# Designing a minibinder against an Activator of Hsp90 ATPase-like protein

The target is an Activator of Hsp90 ATPase-like protein from Paenibacillaceae, or possibly one domain of it. Its site lies mostly on β-strands, where charged and polar side chains mix with nonpolar surface.

Target sequence: MQAKVVGQTKSTGFQVGVRRTFNIAVEDAWDLITSTQGIELWLGHAAVIFEKGHQYQSSEGITGEIRTVNVHENIRLTWKRESWAKPSTVQVRTIAKGKDQTTISFHQENLGSLEVREEMKVYWEEVLNKLKAMTT

The starting binder, a helical protein of 69 residues: MLSDEELRAIARRMFDAYKRGEDPLRPFRGLSRSDQRAIIQFFVDVLDETDDGANGILWALFRVLEEEQ

Predicted complex (target, then binder):
């Protein structure tokens, strides 16, 4: 019996997404994820400029390039661990839910295996846990 | 531009198609960008944040919306 592979897309390999709702306005959620403290959680210790074409490297060995920035909406970037053969693509989103709430999401695609997908799910859920702790 | 009631009906049809293993994007691809954004917001508001499979439809909707930029 063949198990269905969760998170696999038809064309791009494995993907994962997580999201959570925060009781802050969208501008504040954006400031949170782009702050030095926020960046340390999802990219690590890196000097990051959120401008198309900026290449970043964290001391934790995460590297990539900023591909799209739409302020208060989303950032698309490549995201690669040192040991991986190819980069993944990550989208970070802030999605308003009325005036007082925002959903923050991390979606990652082009992952090499189911095992990496499951590892990244845990990684992004921990990022959201830590971001949430910063808002309380 | 569609009414809120019409948008909710379309979103319910999309979710039901997803549950049946059918293409949930079929009715979505024919909508204006404004209506597409409204449907995405509806799913953000109502889908269980922890449901991996249901959130898969949300990621696909964002992909469709952004490919038209």
């Amino acid at each position: 019996m063949q198990a269905k592979v969760v998170g696999q897309t038809k064309s791009t390999g494995f993907q994962v997404g997580v999201r959570r709702t925060f009781n802050i306005a969208v501008e504040d959620a954006w400031d949170l994820i782009t702050s030095t403290q926020g960046i340390e959680l999802w990219l690590g210790h890196a000097a990051v400029i959120f401008e198309k074409g900026h290449q970043y490297q964290s001391s934790e060995g995460i590297t990539g390039e900023i591909r799209t920035v739409n302020v208060h909406e989303n950032i698309r970037l490549t995201w690669k661990r040192e040991s991986w053969a190819k980069p993944s693509t990550v989208q970070v989103r802030t999605i308003a839910k009325g005036k007082d709430q925002t959903t923050i999401s991390f979606h990652q695609e082009n992952l090499g295996s189911l095992e990496v997908r499951e590892e990244m799910k845990v990684y992004w859920e921990e990022v959201l846990n830590k971001l949430k702790a910063m808002t309380t | 531009m569609l009414s809120d009631e019409e948008l909710r009906a379309i979103a319910r049809r999309m979710f039901d198609a997803y549950k049946r293993g059918e293409d949930p994007l079929r009715p979505f691809r024919g909508l204006s960008r404004s209506d597409q954004r409204a449907i995405i917001q509806f799913f953000v508001d109502v889908l269980d944040e922890t449901d991996d499979g249901a959130n898969g439809i949300l990621w696909a909707l964002f992909r469709v919306l952004e490919e038209e930029q």

All structures and binding effects here are computed, not measured. Each variant is made from the best design so far, called the parent, and compared with it.

## 1. L58E

What happens when the binder's Leu58, in helix 4, becomes glutamate?

Result: Predicted binding is sharply reduced. Leu58 rests against target Arg19, whereas the variant cannot be placed reliably on the target. Glutamate might seem a natural partner for arginine, but this spot probably needs nonpolar packing.

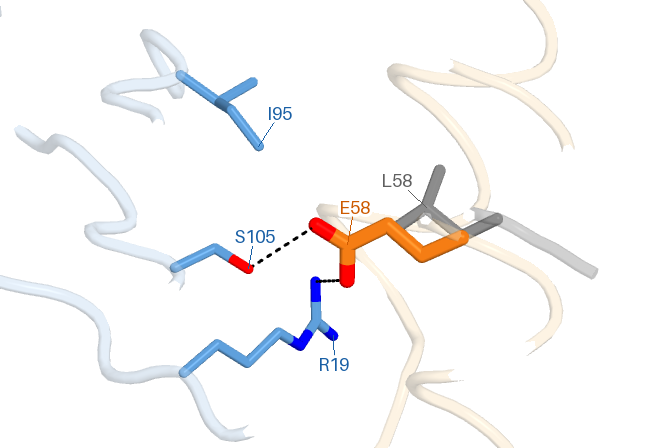
L58E with target Arg19, Ile95 and Ser105; the old side chain is gray, the new one orange and target residues blue. Only one of the repeated predictions is pictured each time, with dashes for its possible hydrogen bonds; only those that persist from model to model count as bonds in the text.

## 2. F43P

Can proline replace Phe43 in the binder's helix 3?

Result: The variant badly underperforms in silico. Phe43 only grazes target Arg19, yet with proline no dependable complex emerges. A disrupted helix or lost packing within the binder could be responsible.

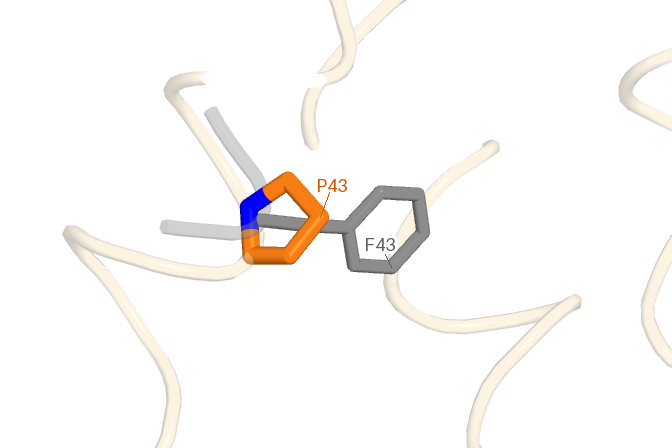
F43P, with no target residue near enough to draw.

## 3. E66S

How does the binder respond when Glu66, in helix 4, shrinks to serine?

Result: Predicted binding is improved, and this variant becomes the parent. Glu66 forms a hydrogen bond with target Gln91 and a salt bridge with Arg93; serine merely brushes these and Arg76.

Elsewhere, binder Arg37 and Asp45 gain salt bridges to target Glu73 and Lys97, and binder Asp52 settles against target Lys121, while binder Asn55 loses its packing on target Arg19. The smaller residue may let the wider interface seat better.

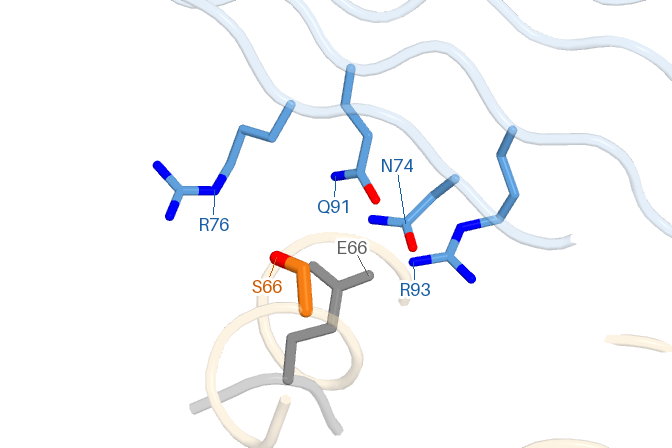
E66S with target Asn74, Arg76, Gln91 and Arg93.

## 4. L65M

Does flexible methionine make a difference at the binder's Leu65, in helix 4?

Result: Predicted binding is essentially unchanged, so the parent stays. Leucine skims target Arg93, and methionine adds only a light touch on Glu73. Binder Asp45 loses its bridge to target Lys97 at no evident cost.

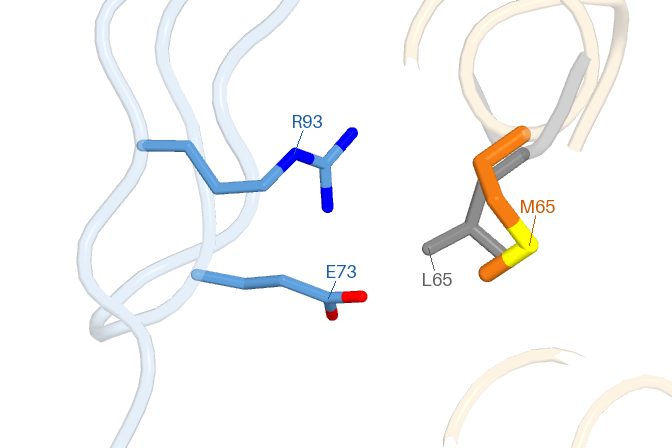
L65M beside target Glu73 and Arg93.

## 5. K19I

What if the binder's Lys19, in helix 1, becomes nonpolar isoleucine?

Result: The variant roughly matches the parent in silico and is not kept. Neither residue has a lasting contact with the target. Binder Arg37 nears the like-charged target Arg93 and binder Asp45 loses its bridge, with little apparent effect.

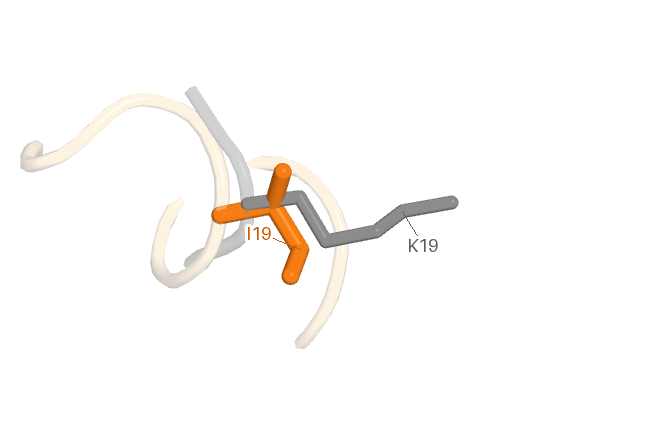
K19I, with no target residue in drawing range.

## 6. E49D

Does length matter when the binder's loop residue Glu49 becomes aspartate?

Result: Predicted binding is about the same, and Glu49 stays. Both acids lie against target Arg19 and Arg20, form a salt bridge with Arg19, and hydrogen-bond to Thr21, including its backbone. Among other shifts, binder Asp52 switches its salt bridge from target Arg117 to Lys121.

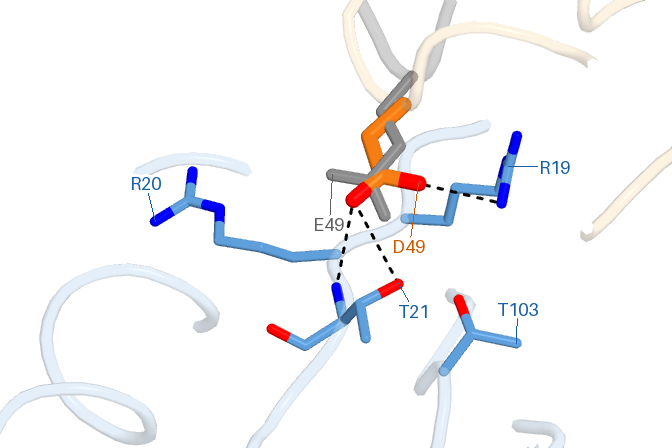
E49D with target Arg19, Arg20, Thr21 and Thr103.

## 7. L65F

How does an aromatic ring, phenylalanine, fare at the binder's Leu65?

Result: It underperforms in silico. Like leucine, it hardly reaches target Arg93. Binder Ser66 gains a hydrogen bond to that arginine, and binder Asp45 loses its bridge, as it also does in neutral variants. The contacts leave the decline unexplained.

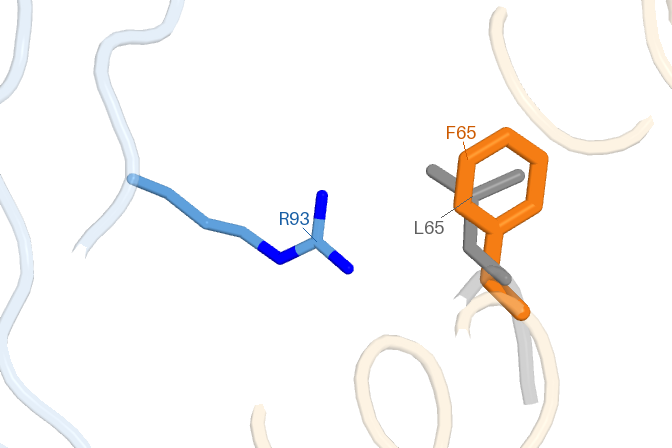
L65F next to target Arg93.

## 8. D52W

What comes of exchanging the binder's Asp52, in helix 4, for tryptophan?

Result: Predicted binding is reduced. Aspartate pairs with the charge of target Arg117 and lies against Lys121. Tryptophan touches both but forms no salt bridge, and the binder's Asp45 bridge also goes. This positive patch seems to prefer an acid to bulk.

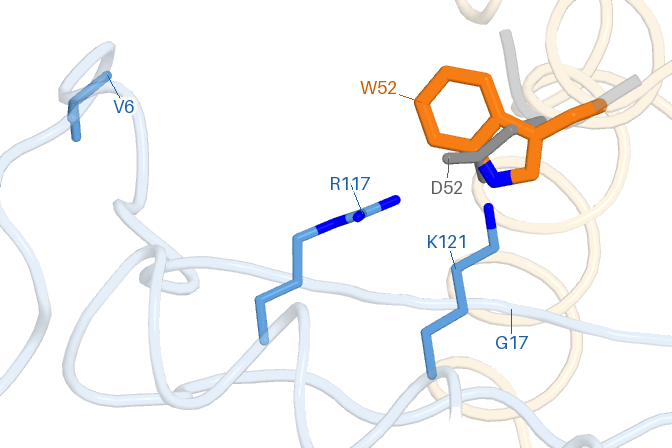
D52W with target Val6, Gly17, Arg117 and Lys121.

## 9. L65Y

What does tyrosine do in place of the binder's Leu65?

Result: Predicted binding is effectively unchanged, and leucine is retained. Contact with target Arg93 remains marginal. Binder Ser66 gains a hydrogen bond to it, while binder Arg37 loses its bridge to target Glu73. Why tyrosine is tolerated better than phenylalanine is unclear from the contacts.

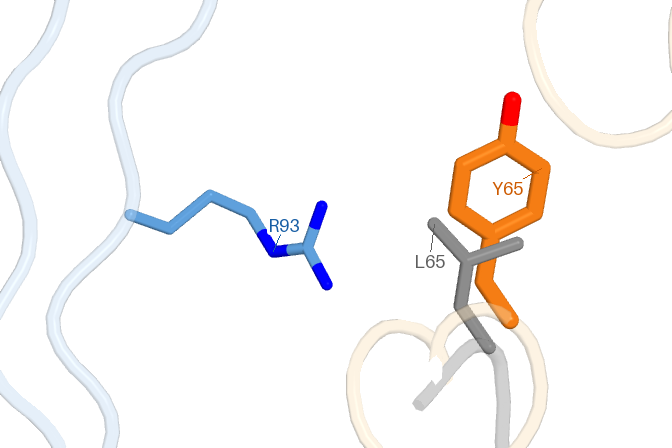
L65Y alongside target Arg93.

## 10. R63N

Can neutral asparagine stand in for the binder's Arg63, in helix 4?

Result: The variant outperforms the parent in silico and replaces it, carrying E66S along. Arginine's salt bridge with target Glu109 gives way to hydrogen bonds with both Gln91 and Glu109, although binder Gln69 loses one to target Asn70. A short amide can both donate and accept hydrogen bonds, which may suit this polar patch.

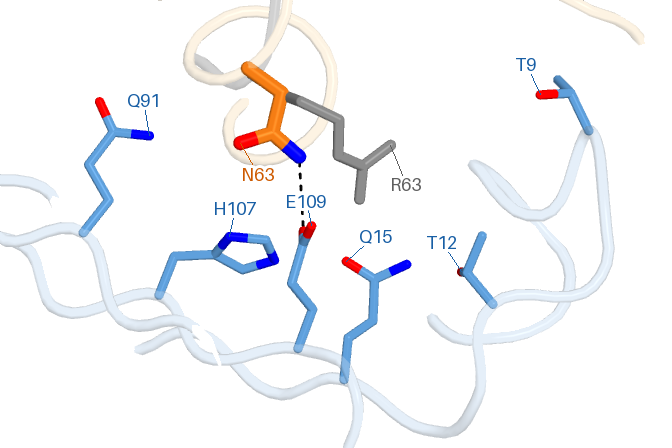
R63N among target residues including Gln91, His107 and Glu109.

## 11. N63Y

What if the binder's new Asn63 becomes tyrosine?

Result: The substitution reduces predicted binding. Tyrosine leans on target Glu109 but loses the hydrogen bonds to it and Gln91, suggesting that well-placed polar groups matter more here than added surface.

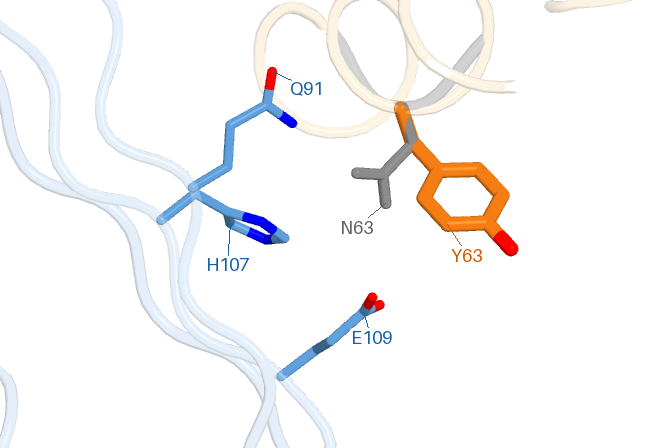
N63Y with target Gln91, His107 and Glu109.

## 12. L61A

What is the effect of trimming the binder's Leu61, in helix 4, to alanine?

Result: The variant underperforms in silico. Neither side chain steadily engages the target, so interface contacts offer no explanation. Leucine may support the binder's own fold.

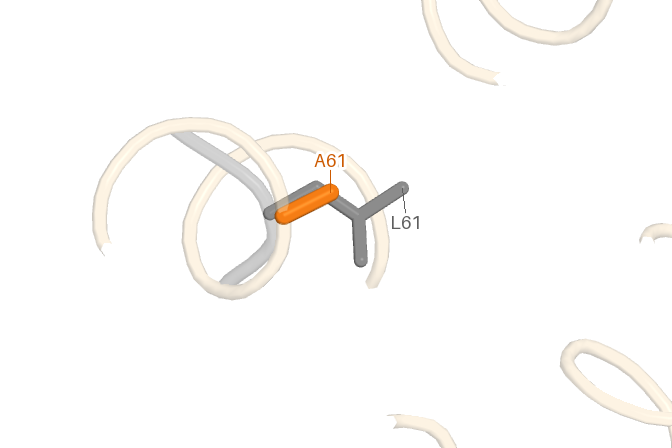
L61A, with no target residue close enough to show.

## 13. F62L

Can leucine take over from the binder's Phe62, in helix 4?

Result: Predicted binding holds about level, and the parent keeps Phe62. Both residues pack against target Arg93 and Ile95, so a sizeable nonpolar side chain appears sufficient, aromatic or not.

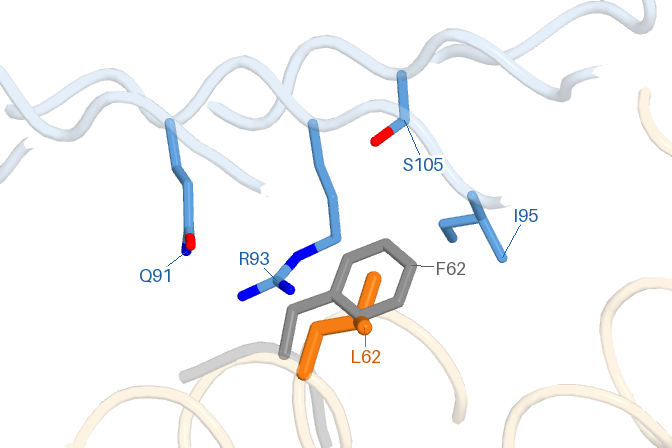
F62L with target Gln91, Arg93, Ile95 and Ser105.

## 14. A54S

Does adding a hydroxyl to the binder's Ala54, in helix 4, change anything?

Result: Serine leaves predicted binding much as it was and is not adopted. Neither residue makes sustained target contact, and the small change in size is presumably easy to accommodate.

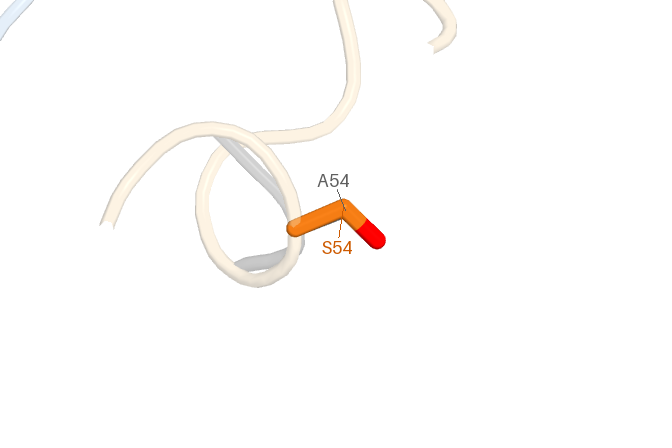
A54S, with no target residue nearby to draw.

## 15. D48P

How does the binder's loop respond to proline in place of Asp48?

Result: Predicted binding is greatly reduced. Either residue only brushes target Arg19, but binder Val44 loses its backbone hydrogen bond to that arginine. Val44 also gains contact with target Thr103, and binder Asp52 trades packing for a salt bridge with target Lys121. Proline's restricted backbone may distort the stretch that holds Arg19.

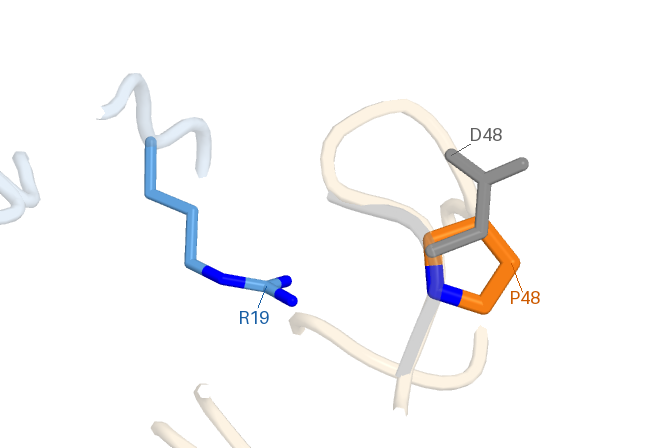
D48P near target Arg19.

## 16. W59F

What follows when the binder's Trp59, in helix 4, becomes the smaller phenylalanine?

Result: In silico, the variant underperforms. Tryptophan covers target Gly17, Val18, Arg19, Ser105 and His107, while phenylalanine misses Val18 and Arg19. The binder shifts: its Asn55 gains packing on target Arg19, but the bridge to target Glu73 and packing on Lys121 disappear. The larger ring probably helps position the binder.

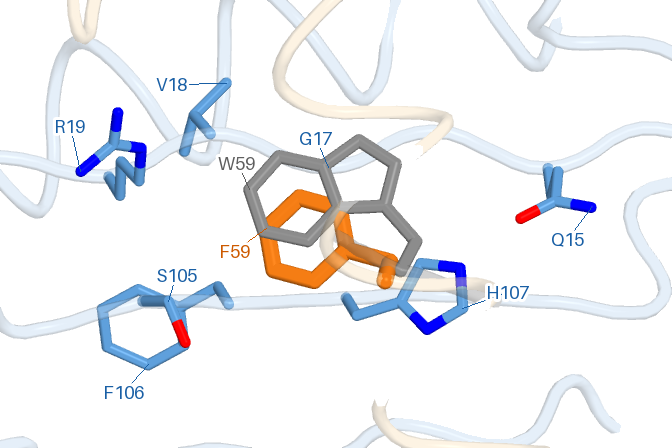
W59F with target residues including Gly17, Val18, Arg19, Ser105 and His107.

## 17. F43D

How does aspartate fare at the binder's Phe43, in helix 3?

Result: Predicted binding is severely reduced. Phe43's contact with target Arg19 is slight, yet the variant has no reliable bound arrangement. Both aspartate and proline remove a large hydrophobic group and favor helices less, so Phe43 likely has a structural role.

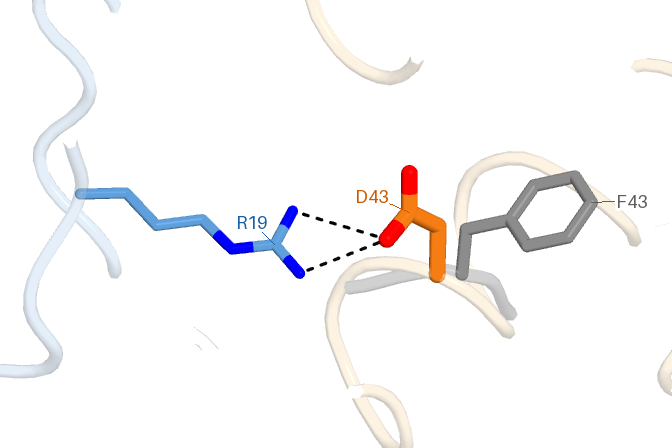
F43D beside target Arg19.

## What the target wants from a binder

The best design carries E66S and R63N. Its predicted binding is greatly improved over the start, and its interface is modelled with confidence.

Final sequence: MLSDEELRAIARRMFDAYKRGEDPLRPFRGLSRSDQRAIIQFFVDVLDETDDGANGILWALFNVLSEEQ

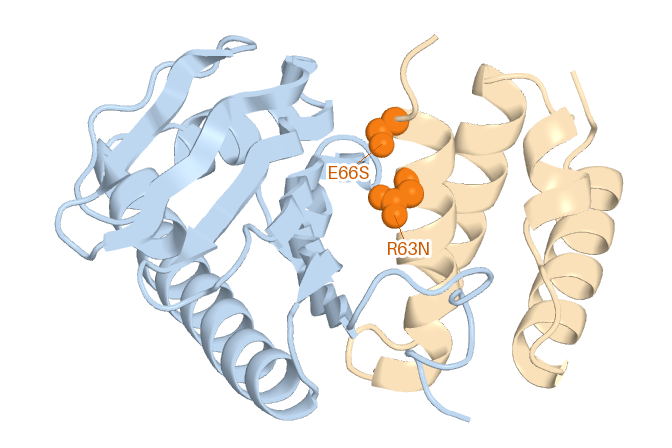
The final complex, with the target pale blue, the binder pale orange and the side chains changed by E66S and R63N as orange spheres.

The predictions favor a binder that surrounds target Arg19, with hydrogen bonds from binder Asn55 and the backbones of Val44 and Leu47, and packing from nonpolar Leu58 and the large ring of Trp59. At binder position 62, either phenylalanine or leucine covers target Arg93 and Ile95.

Around this center, they favor an acid of either length at position 49, reaching target Thr21, and an acid at 52, facing target Arg117. A short amide at 63 suits target Gln91 and Glu109, and small serine is preferred to glutamate at 66. Binder Arg37 and Gln41 also contact target Glu73 and the Ala96 backbone, though neither is varied.

The predictions disfavor glutamate at binder position 58, a smaller ring at 59, bulky aromatics at 52 or 63, and phenylalanine at 65. They also argue against proline at 48, proline or aspartate at 43, and alanine at 61: these positions touch the target little or not at all, but probably hold the interface in shape.